A nanobody against a CRM domain-containing protein

A methionine sits in a short loop between a helix and a strand of the target, a CRM domain-containing protein from Actinomycetota. The binder is a nanobody, with three variable loops (CDR1 to CDR3) on a conserved framework.

Target sequence: MAKGKAFKLIPQPLPTRMRSSLYREIVTEFIQSGMQSALVADTERKPATLVQGLRKVLKAQGHTDIKVVQRHSDVYLVKE

Starting nanobody: QVQLAESGGGLVQPGGSLRLSCSASGGVFVIYETGWYRQAPGKQRELVASIRINPRSTTNYADSVKGRFTISRDNVEKRVYLEMNNLKPEDTAVYYCNAKGFRRDYWGQGTQVTVSS

Backbone model:
């Protein structure tokens, strides 16, 4: 991802397989943190794509106590 | 890989206003708090304003800036702002954008704000 105003850029897009792993990593980090809520910031993906990916991982792992909440363009993980 | 960048600093007269902006690039990251810190020469870095990241958003301000500074987040442009009004010489410092994650904090390189006649 490279925006015209950033000085240091990440030069290559993530492979599709790496993206699934990344969403699993995000969910794991949120659970391990013990936080009630956190923002998932993605400088490359649309909010809807992020929501779908996170919900898929949560369902696959059986985490019914964690919700993905979208408010406008922001995507949150929230523990009930 | 994730980088924060500040803009909007500069020289301003007492009583003036500035608006700082912070943007992120470089990937996906998870944060629970974002805000602004400042450090004047010879002093420790101190919190200026923060937003706890949750659907309801909770803000916190240092006593010295309450009523004069406003932190906000624009989720369309993906930026965090610090609107600084009624600036005083004691607000002179390098201002840093910060985002707190689970394993690490993210910091910008800082932008100089100088309030002088």
């Amino acid at each position: 991802m490279a925006k015209g105003k950033a000085f240091k850029l990440i030069p290559q897009p993530l492979p599709t397989r790496m993206r699934s792993s990344l969403y699993r990593e995000i969910v794991t980090e949120f659970i391990q943190s013990g936080m009630q809520s956190a923002l998932v910031a993605d400088t490359e993906r649309k909010p809807a794509t992020l929501v779908q990916g996170l919900r898929k991982v949560l369902k696959a792992q059986g985490h019914t106590d964690i919700k993905v909440v979208q408010r406008h363009s922001d995507v949150y993980l929230v523990k009930e | 890989q994730v980088q924060l960048a500040e803009s909007g600093g500069g020289l301003v007269q007492p009583g003036g206003s500035l608006r700082l902006s912070c943007s992120a690039s470089g990937g996906v990251f998870v944060i629970y708090e974002t805000g602004w810190y400042r450090q004047a020469p010879g002093k420790q870095r101190e919190l200026v304003a923060s937003i706890r990241i949750n659907p309801r958003s909770t803000t916190n301000y240092a006593d010295s800036v309450k009523g004069r500074f406003t932190i906000s987040r624009d989720n369309v442009e993906k930026r965090v702002y610090l609107e600084m009004n009624n600036l005083k010489p004691e607000d002179t410092a390098v201002y840093y954008c910060n985002a707190k994650g689970f394993r690490r904090d993210y910091w910008g390189q800082g932008t100089q704000v100088t309030v002088s006649s």

Both chains are numbered sequentially, without an antibody numbering scheme. All structures and binding effects here are computed and would need testing by experiment. Each variant carries mutations in the nanobody and is compared with the template, the best design so far. The first template is the starting nanobody, which has no reliably predicted position on the target.

1. With G27N/Y32T, both in CDR1, the modelled interaction gets weaker. Asparagine restricts the backbone more than glycine does, and threonine replaces an aromatic ring with a small polar group. Neither design docks convincingly, so there are no contacts to explain the decline. The template stays.

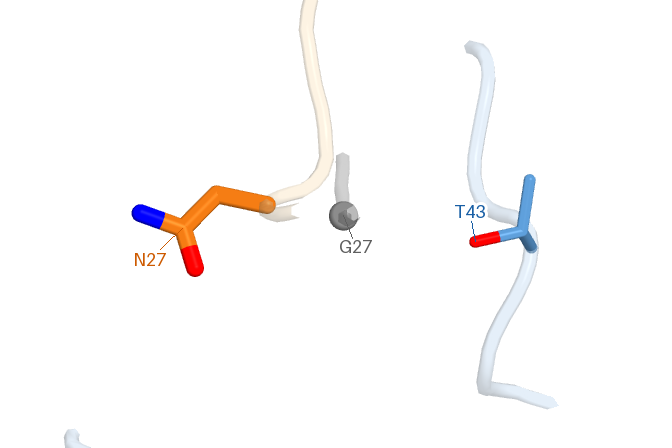
G27N near target Thr43, with the old side chain gray, the new one orange and target residues blue, as in all the close-ups. Here and below, any dashes link polar atoms that lie close in one sampled model; only those that persist from model to model count as bonds in the text.

2. F29L/Y32L also weakens the modelled interaction. Both CDR1 rings become leucines, which are hydrophobic but lack a flat aromatic face. The nanobody still finds no dependable placement, leaving the cause unclear, and the mutations are dropped.

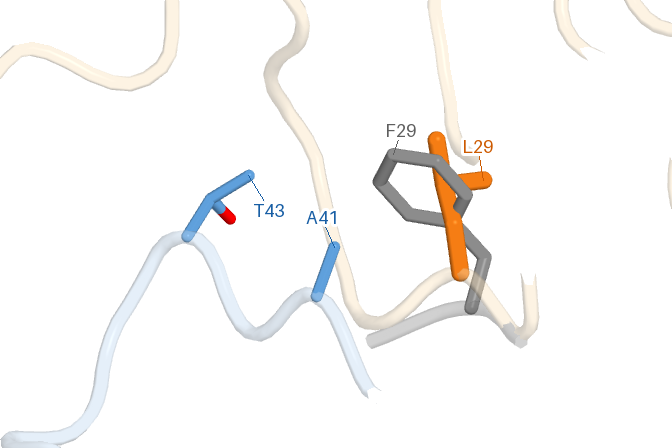
F29L, shown with target Ala41 and Thr43.

3. For G27Y/N54Y, the modelled interaction is weaker. A large ring is added to each of CDR1 and CDR2, but the extra surface produces no well-defined complex. With no trustworthy contacts to compare, the loss goes unexplained, and the starting design remains the template.

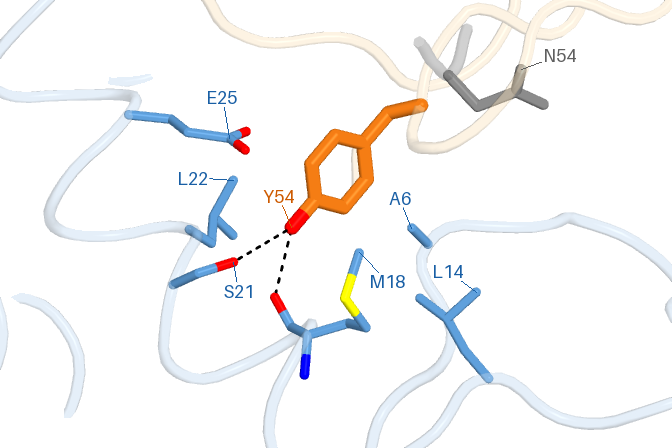
N54Y near target residues including Leu14, Met18, Leu22 and Glu25, with the old binder laid onto the new pose.

4. I31T/Y32F, in CDR1, makes the modelled interaction much stronger, and a well-defined complex appears. The binder's Thr31 rests against target Leu39 and hydrogen-bonds to it backbone to backbone, while its Phe32 lies against target Met35. Threonine suits an extended backbone and is less hydrophobic than isoleucine; phenylalanine offers the methionine a ring with no hydroxyl to solvate. Either mutation could contribute, and both enter the template.

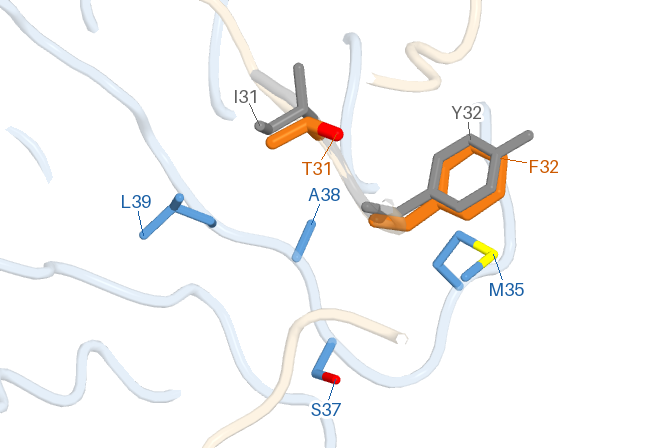
I31T/Y32F, shown with target Met35, Ser37, Ala38 and Leu39.

5. The CDR3 mutation F102Y leaves the modelled interaction much weaker. Phe102 lies against Glu29 and Ser33 of a target helix, and tyrosine keeps these contacts while adding Gln32. Elsewhere, binder Val30 leaves target Glu29, and framework Asn75 and Val76 lose their respective holds on target Ser73 and His72. Accommodating the hydroxyl may shift the whole nanobody. Phe102 is retained.

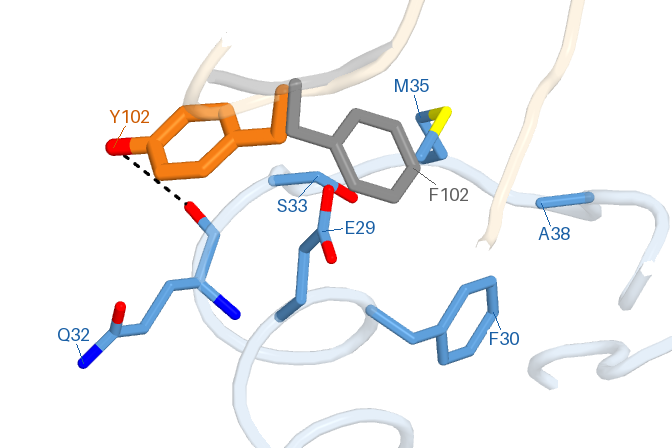
F102Y, shown with target Glu29, Phe30, Gln32, Ser33, Met35 and Ala38.

6. G27D/F29Y weakens the modelled interaction sharply, and the docking becomes uncertain. In the template's CDR1, Gly27 hydrogen-bonds through its backbone to target Thr43, while Phe29 touches target Ala41 and pairs with its backbone. A new negative charge near target Asp42 and Glu44 could be unwelcome, as could the added hydroxyl, but their effects cannot be separated. Neither is kept.

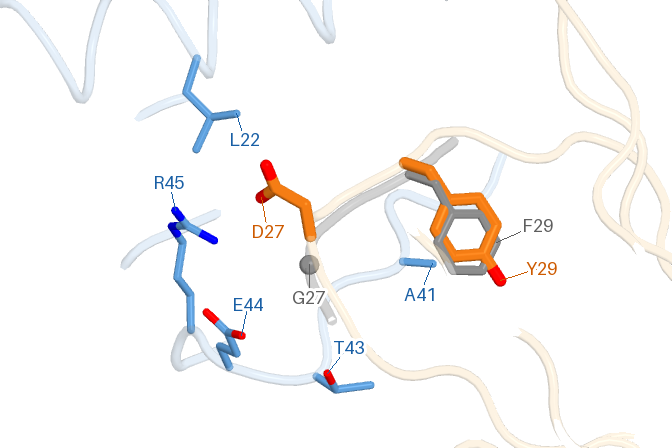
G27D/F29Y, shown with target Leu22, Ala41, Thr43, Glu44 and Arg45.

7. Under G26Y/R103I, the modelled interaction becomes far weaker, with no reliable placement. Gly26 of CDR1 had offered a backbone hydrogen bond to target Thr43, and Arg103 of CDR3 had only grazed target Glu29. Tyrosine may crowd the loop, and isoleucine removes a positive charge near an acidic residue. Either could be responsible, and the template stands.

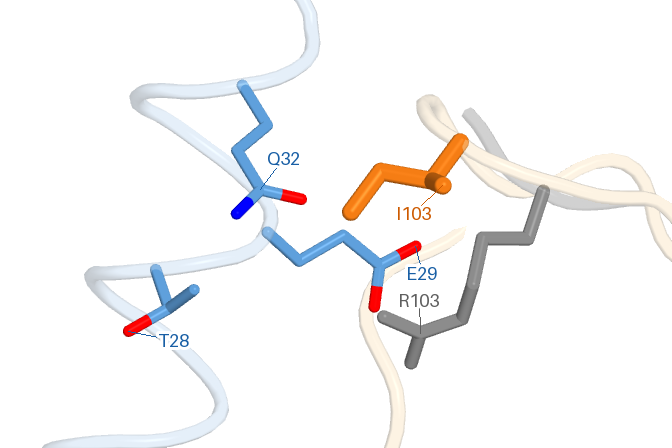
R103I, shown with target Thr28, Glu29 and Gln32.

8. F32I, in CDR1, gives a weaker modelled interaction. Isoleucine keeps the contact with target Met35 and adds Ala38. Binder Phe102 also reaches Ala38, and framework Lys78 gains a hydrogen bond to target Ser73 and a salt bridge to Asp74. However, binder Ile53 and Asn75 lose backbone hydrogen bonds to target Ser37 and Ser73, respectively, and Val30 parts from target Glu29. The phenyl ring may seat the nanobody better than a branched chain does, and it stays.

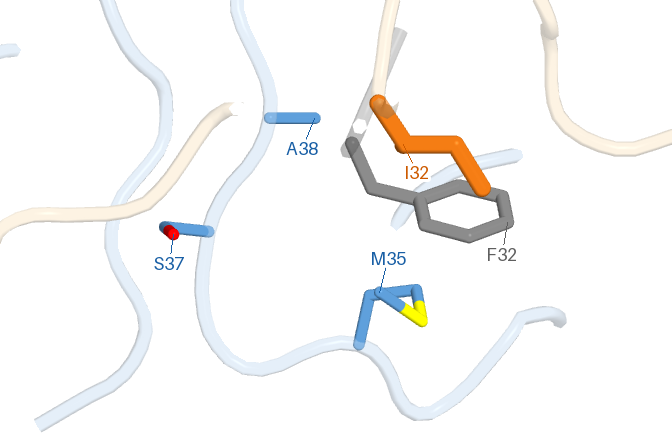
F32I, shown with target Met35, Ser37 and Ala38.

9. With T31L/N54L, the modelled interaction weakens greatly. Leu31 in CDR1 preserves threonine's contacts with target Leu39, and Leu54 in CDR2 skims target Ser37 and Tyr76 just as asparagine did. Binder Lys78 gains a hydrogen bond to target Ser73, but Val30, Asn75 and Val76 lose their contacts with target Glu29, Ser73 and His72, respectively. Local contacts do not explain the decline, which may reflect a shift of the binder. Both mutations are discarded.

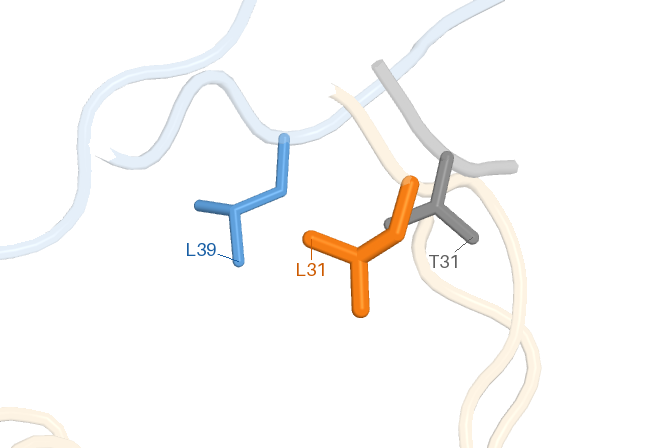
T31L, shown with target Leu39.

10. V28I, in CDR1, strengthens the modelled interaction. Valine touches target Leu22, Ile26 and Asp42; isoleucine, one carbon larger, keeps these and also reaches Val40. It probably fills this largely hydrophobic recess between helix and strand more completely. Although binder Val30 loses contact with target Glu29, Ile28 joins the template.

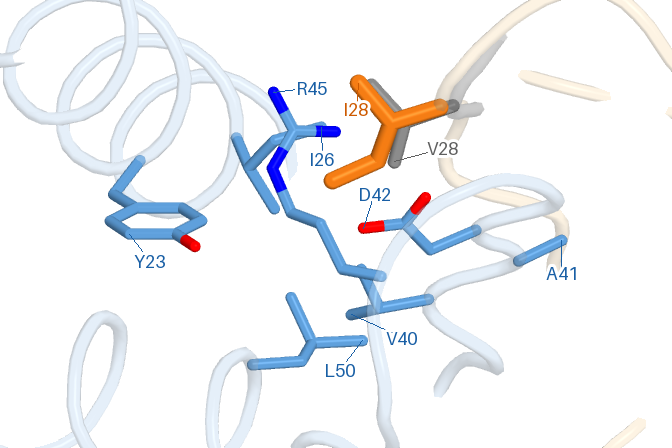
V28I, shown with target Tyr23, Ile26, Val40, Ala41, Asp42, Arg45 and Leu50.

11. T31I/F32Y restores the starting residues at these CDR1 positions, and the modelled interaction gets much weaker. Contacts with target Leu39 and Met35 persist, and binder Pro55 and Phe102 gain contacts with target Arg71 and Ala38, respectively. Framework Asn75 and Val76, however, let go of the target's His72–Ser73 loop. The Thr31 and Phe32 pair appears to matter for how the whole nanobody sits, and it is retained.

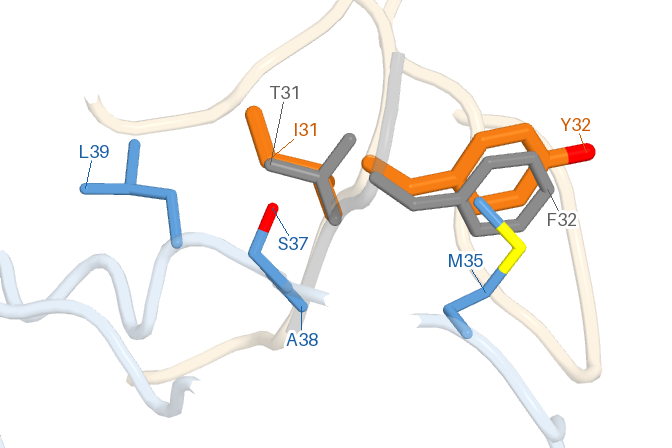
T31I/F32Y, shown with target Met35, Ser37, Ala38 and Leu39.

12. A far weaker modelled interaction follows I28K/R103N, and the complex is no longer well defined. Lysine brings a charge to the CDR1 position that rested against target Leu22, Ile26 and Val40. Asparagine in CDR3 cannot replace the salt bridge that Arg103 makes with target Glu25 in this template. Both are plausible costs, and neither mutation is adopted.

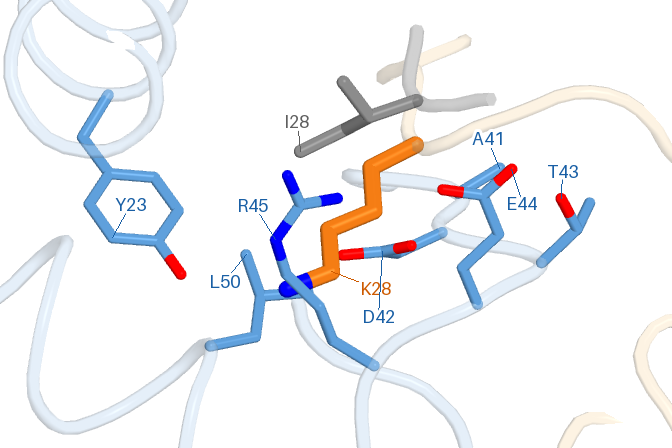
I28K near target residues including Tyr23, Asp42, Arg45 and Leu50, with the variant laid onto the earlier design's pose.

13. I28V/G101I makes the modelled interaction much weaker, leaving no credible docking. Valine at position 28 had fallen short of target Val40, but it supported a defined complex in variant 4, which differs from this one only at position 101. That implicates G101I. Gly101 in CDR3 just brushes target Glu29, and a branched side chain may crowd the helix or distort the loop. The template is unchanged.

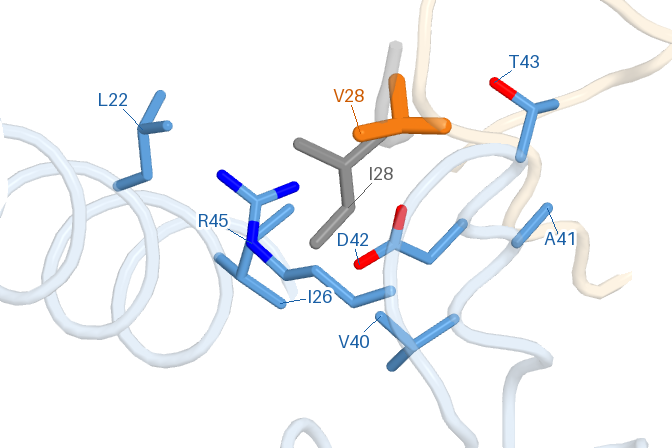
I28V near target residues including Leu22, Ile26, Val40 and Asp42, with the variant laid onto the earlier design's pose.

14. For G27K/F102Q, the modelled interaction is far weaker and the placement unreliable. The template's Gly27 hydrogen-bonds to target Thr43, while Phe102 lies across target Glu29, Gln32 and Ser33 and makes a backbone hydrogen bond to Glu29. Glutamine lacks the broad face that covers this helix, and lysine may disturb CDR1. Their shares of the loss are unknown, and both are dropped.

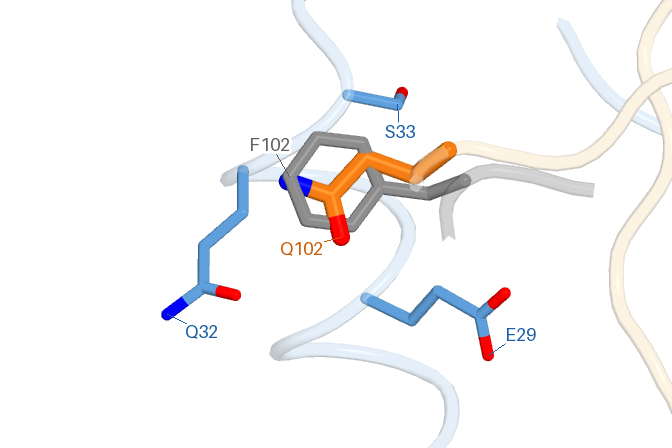
F102Q, shown with target Glu29, Gln32 and Ser33.

15. G27S/F102Y greatly weakens the modelled interaction. With no convincing complex, neither CDR1's bonding to target Thr43 nor CDR3's contact with the helix can be traced. F102Y alone was costly in variant 5, so it is a likely contributor, though serine may add to the damage. The template holds.

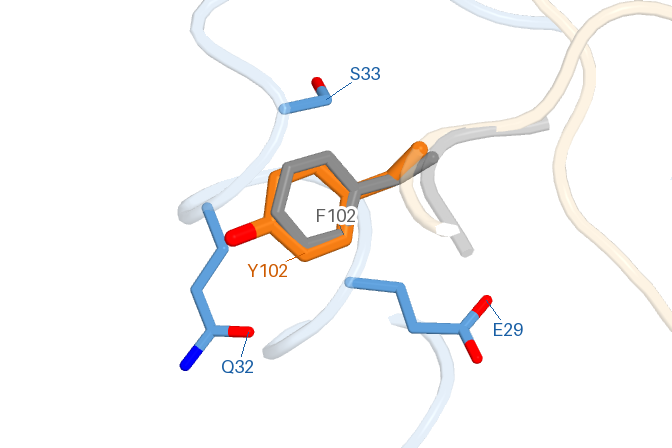
F102Y, shown with target Glu29, Gln32 and Ser33.

16. With G26A/G27S, the modelled interaction again becomes much weaker, and the docking is uncertain. Both CDR1 glycines had hydrogen-bonded to target Thr43 through their backbones. The new side chains are small, so altered loop geometry seems a likelier cause than bulk, although the variant does not show which position matters. Neither mutation is kept.

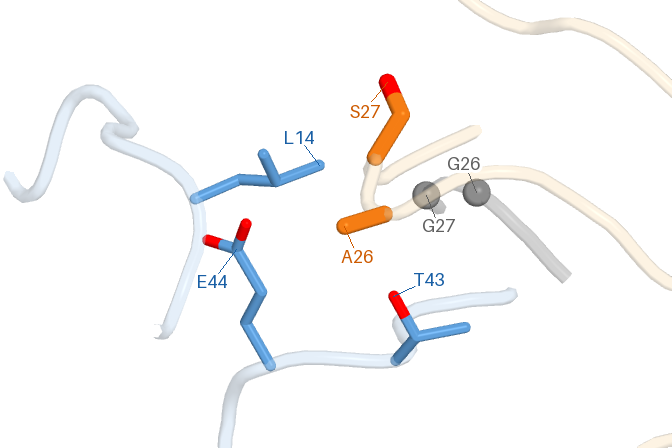
G26A/G27S, shown with target Leu14, Thr43 and Glu44.

17. G27P/I53M yields a stronger modelled interaction. Pro27 in CDR1 only grazes target Ala41, and the hydrogen bonds from positions 26 and 27 to target Thr43 disappear. In CDR2, Met53 keeps isoleucine's backbone hydrogen bond to target Ser37 and its contacts with Ala38 and Leu39, gives up Tyr76, and pairs with the backbone of Ala38. Binder Pro55 now meets target Val69 and Tyr76, and Val30 regains target Glu29, while binder Val76 loses a hydrogen bond to target Ser73. Proline may stiffen CDR1 usefully, and unbranched methionine may let CDR2 settle against the strand, but neither is tested alone. Both are carried forward.

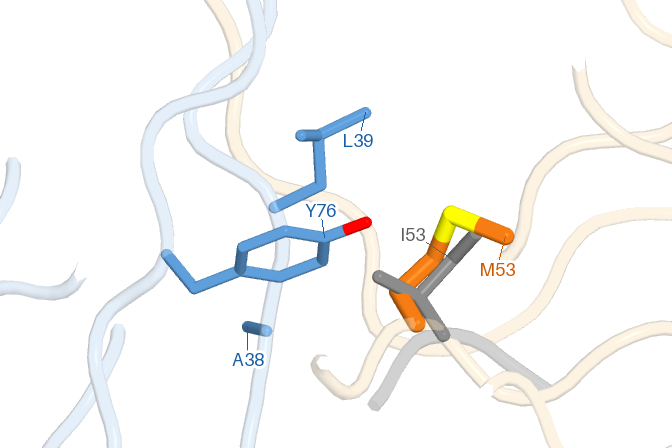
I53M, shown with target Ala38, Leu39 and Tyr76.

Variant 17 is the best design overall. It carries G27P/V28I/I31T/Y32F/I53M and has a confidently modelled interface, with an interaction predicted to be much stronger than that of the starting nanobody.

Final nanobody: QVQLAESGGGLVQPGGSLRLSCSASGPIFVTFETGWYRQAPGKQRELVASIRMNPRSTTNYADSVKGRFTISRDNVEKRVYLEMNNLKPEDTAVYYCNAKGFRRDYWGQGTQVTVSS

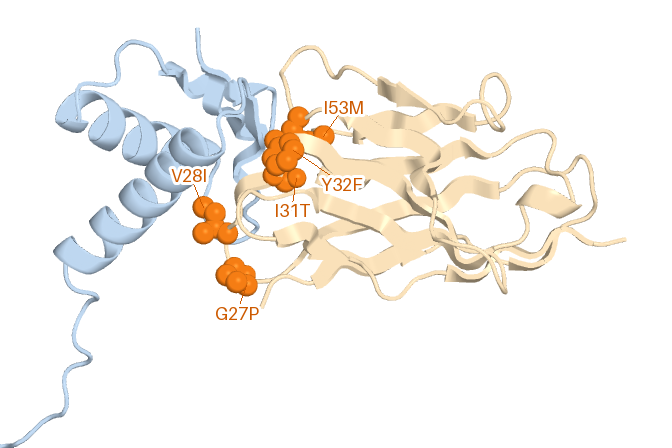
The whole final complex, with the target pale blue, the binder pale orange and side chains that differ from the start as orange spheres.

The predictions favor a binder that pairs its backbone with the target strand from Ser37 to Ala41, here through Phe29, Thr31 and Met53. They favor isoleucine at position 28 for the recess formed by target Leu22, Ile26 and Val40, and phenylalanines at 32, against target Met35, and at 102, against the helix from Glu29 to Ser33. Thr31 is supported in partnership with Phe32, and Pro27 with Met53. Around this core, binder Val30 touches target Ile26 and Glu29, and Pro55 rests on target Val69, Arg71, Tyr76 and Val78. Framework Asn75 and Val76 hold the target's His72–Ser73 loop, and framework Arg73 forms a salt bridge with target Asp74.

The predictions disfavor tyrosine at 102, isoleucine at 32 and isoleucine in place of Gly101. On the less certain evidence of paired mutations, they also advise against a charge at 28, larger hydrophobic residues at 31, and replacing Gly26 or Arg103. At 27, only glycine and proline appear in favored designs, and the hydrogen bonds to target Thr43 seem dispensable. A new local contact is no guarantee of a stronger modelled interaction, particularly when the framework loses its hold elsewhere.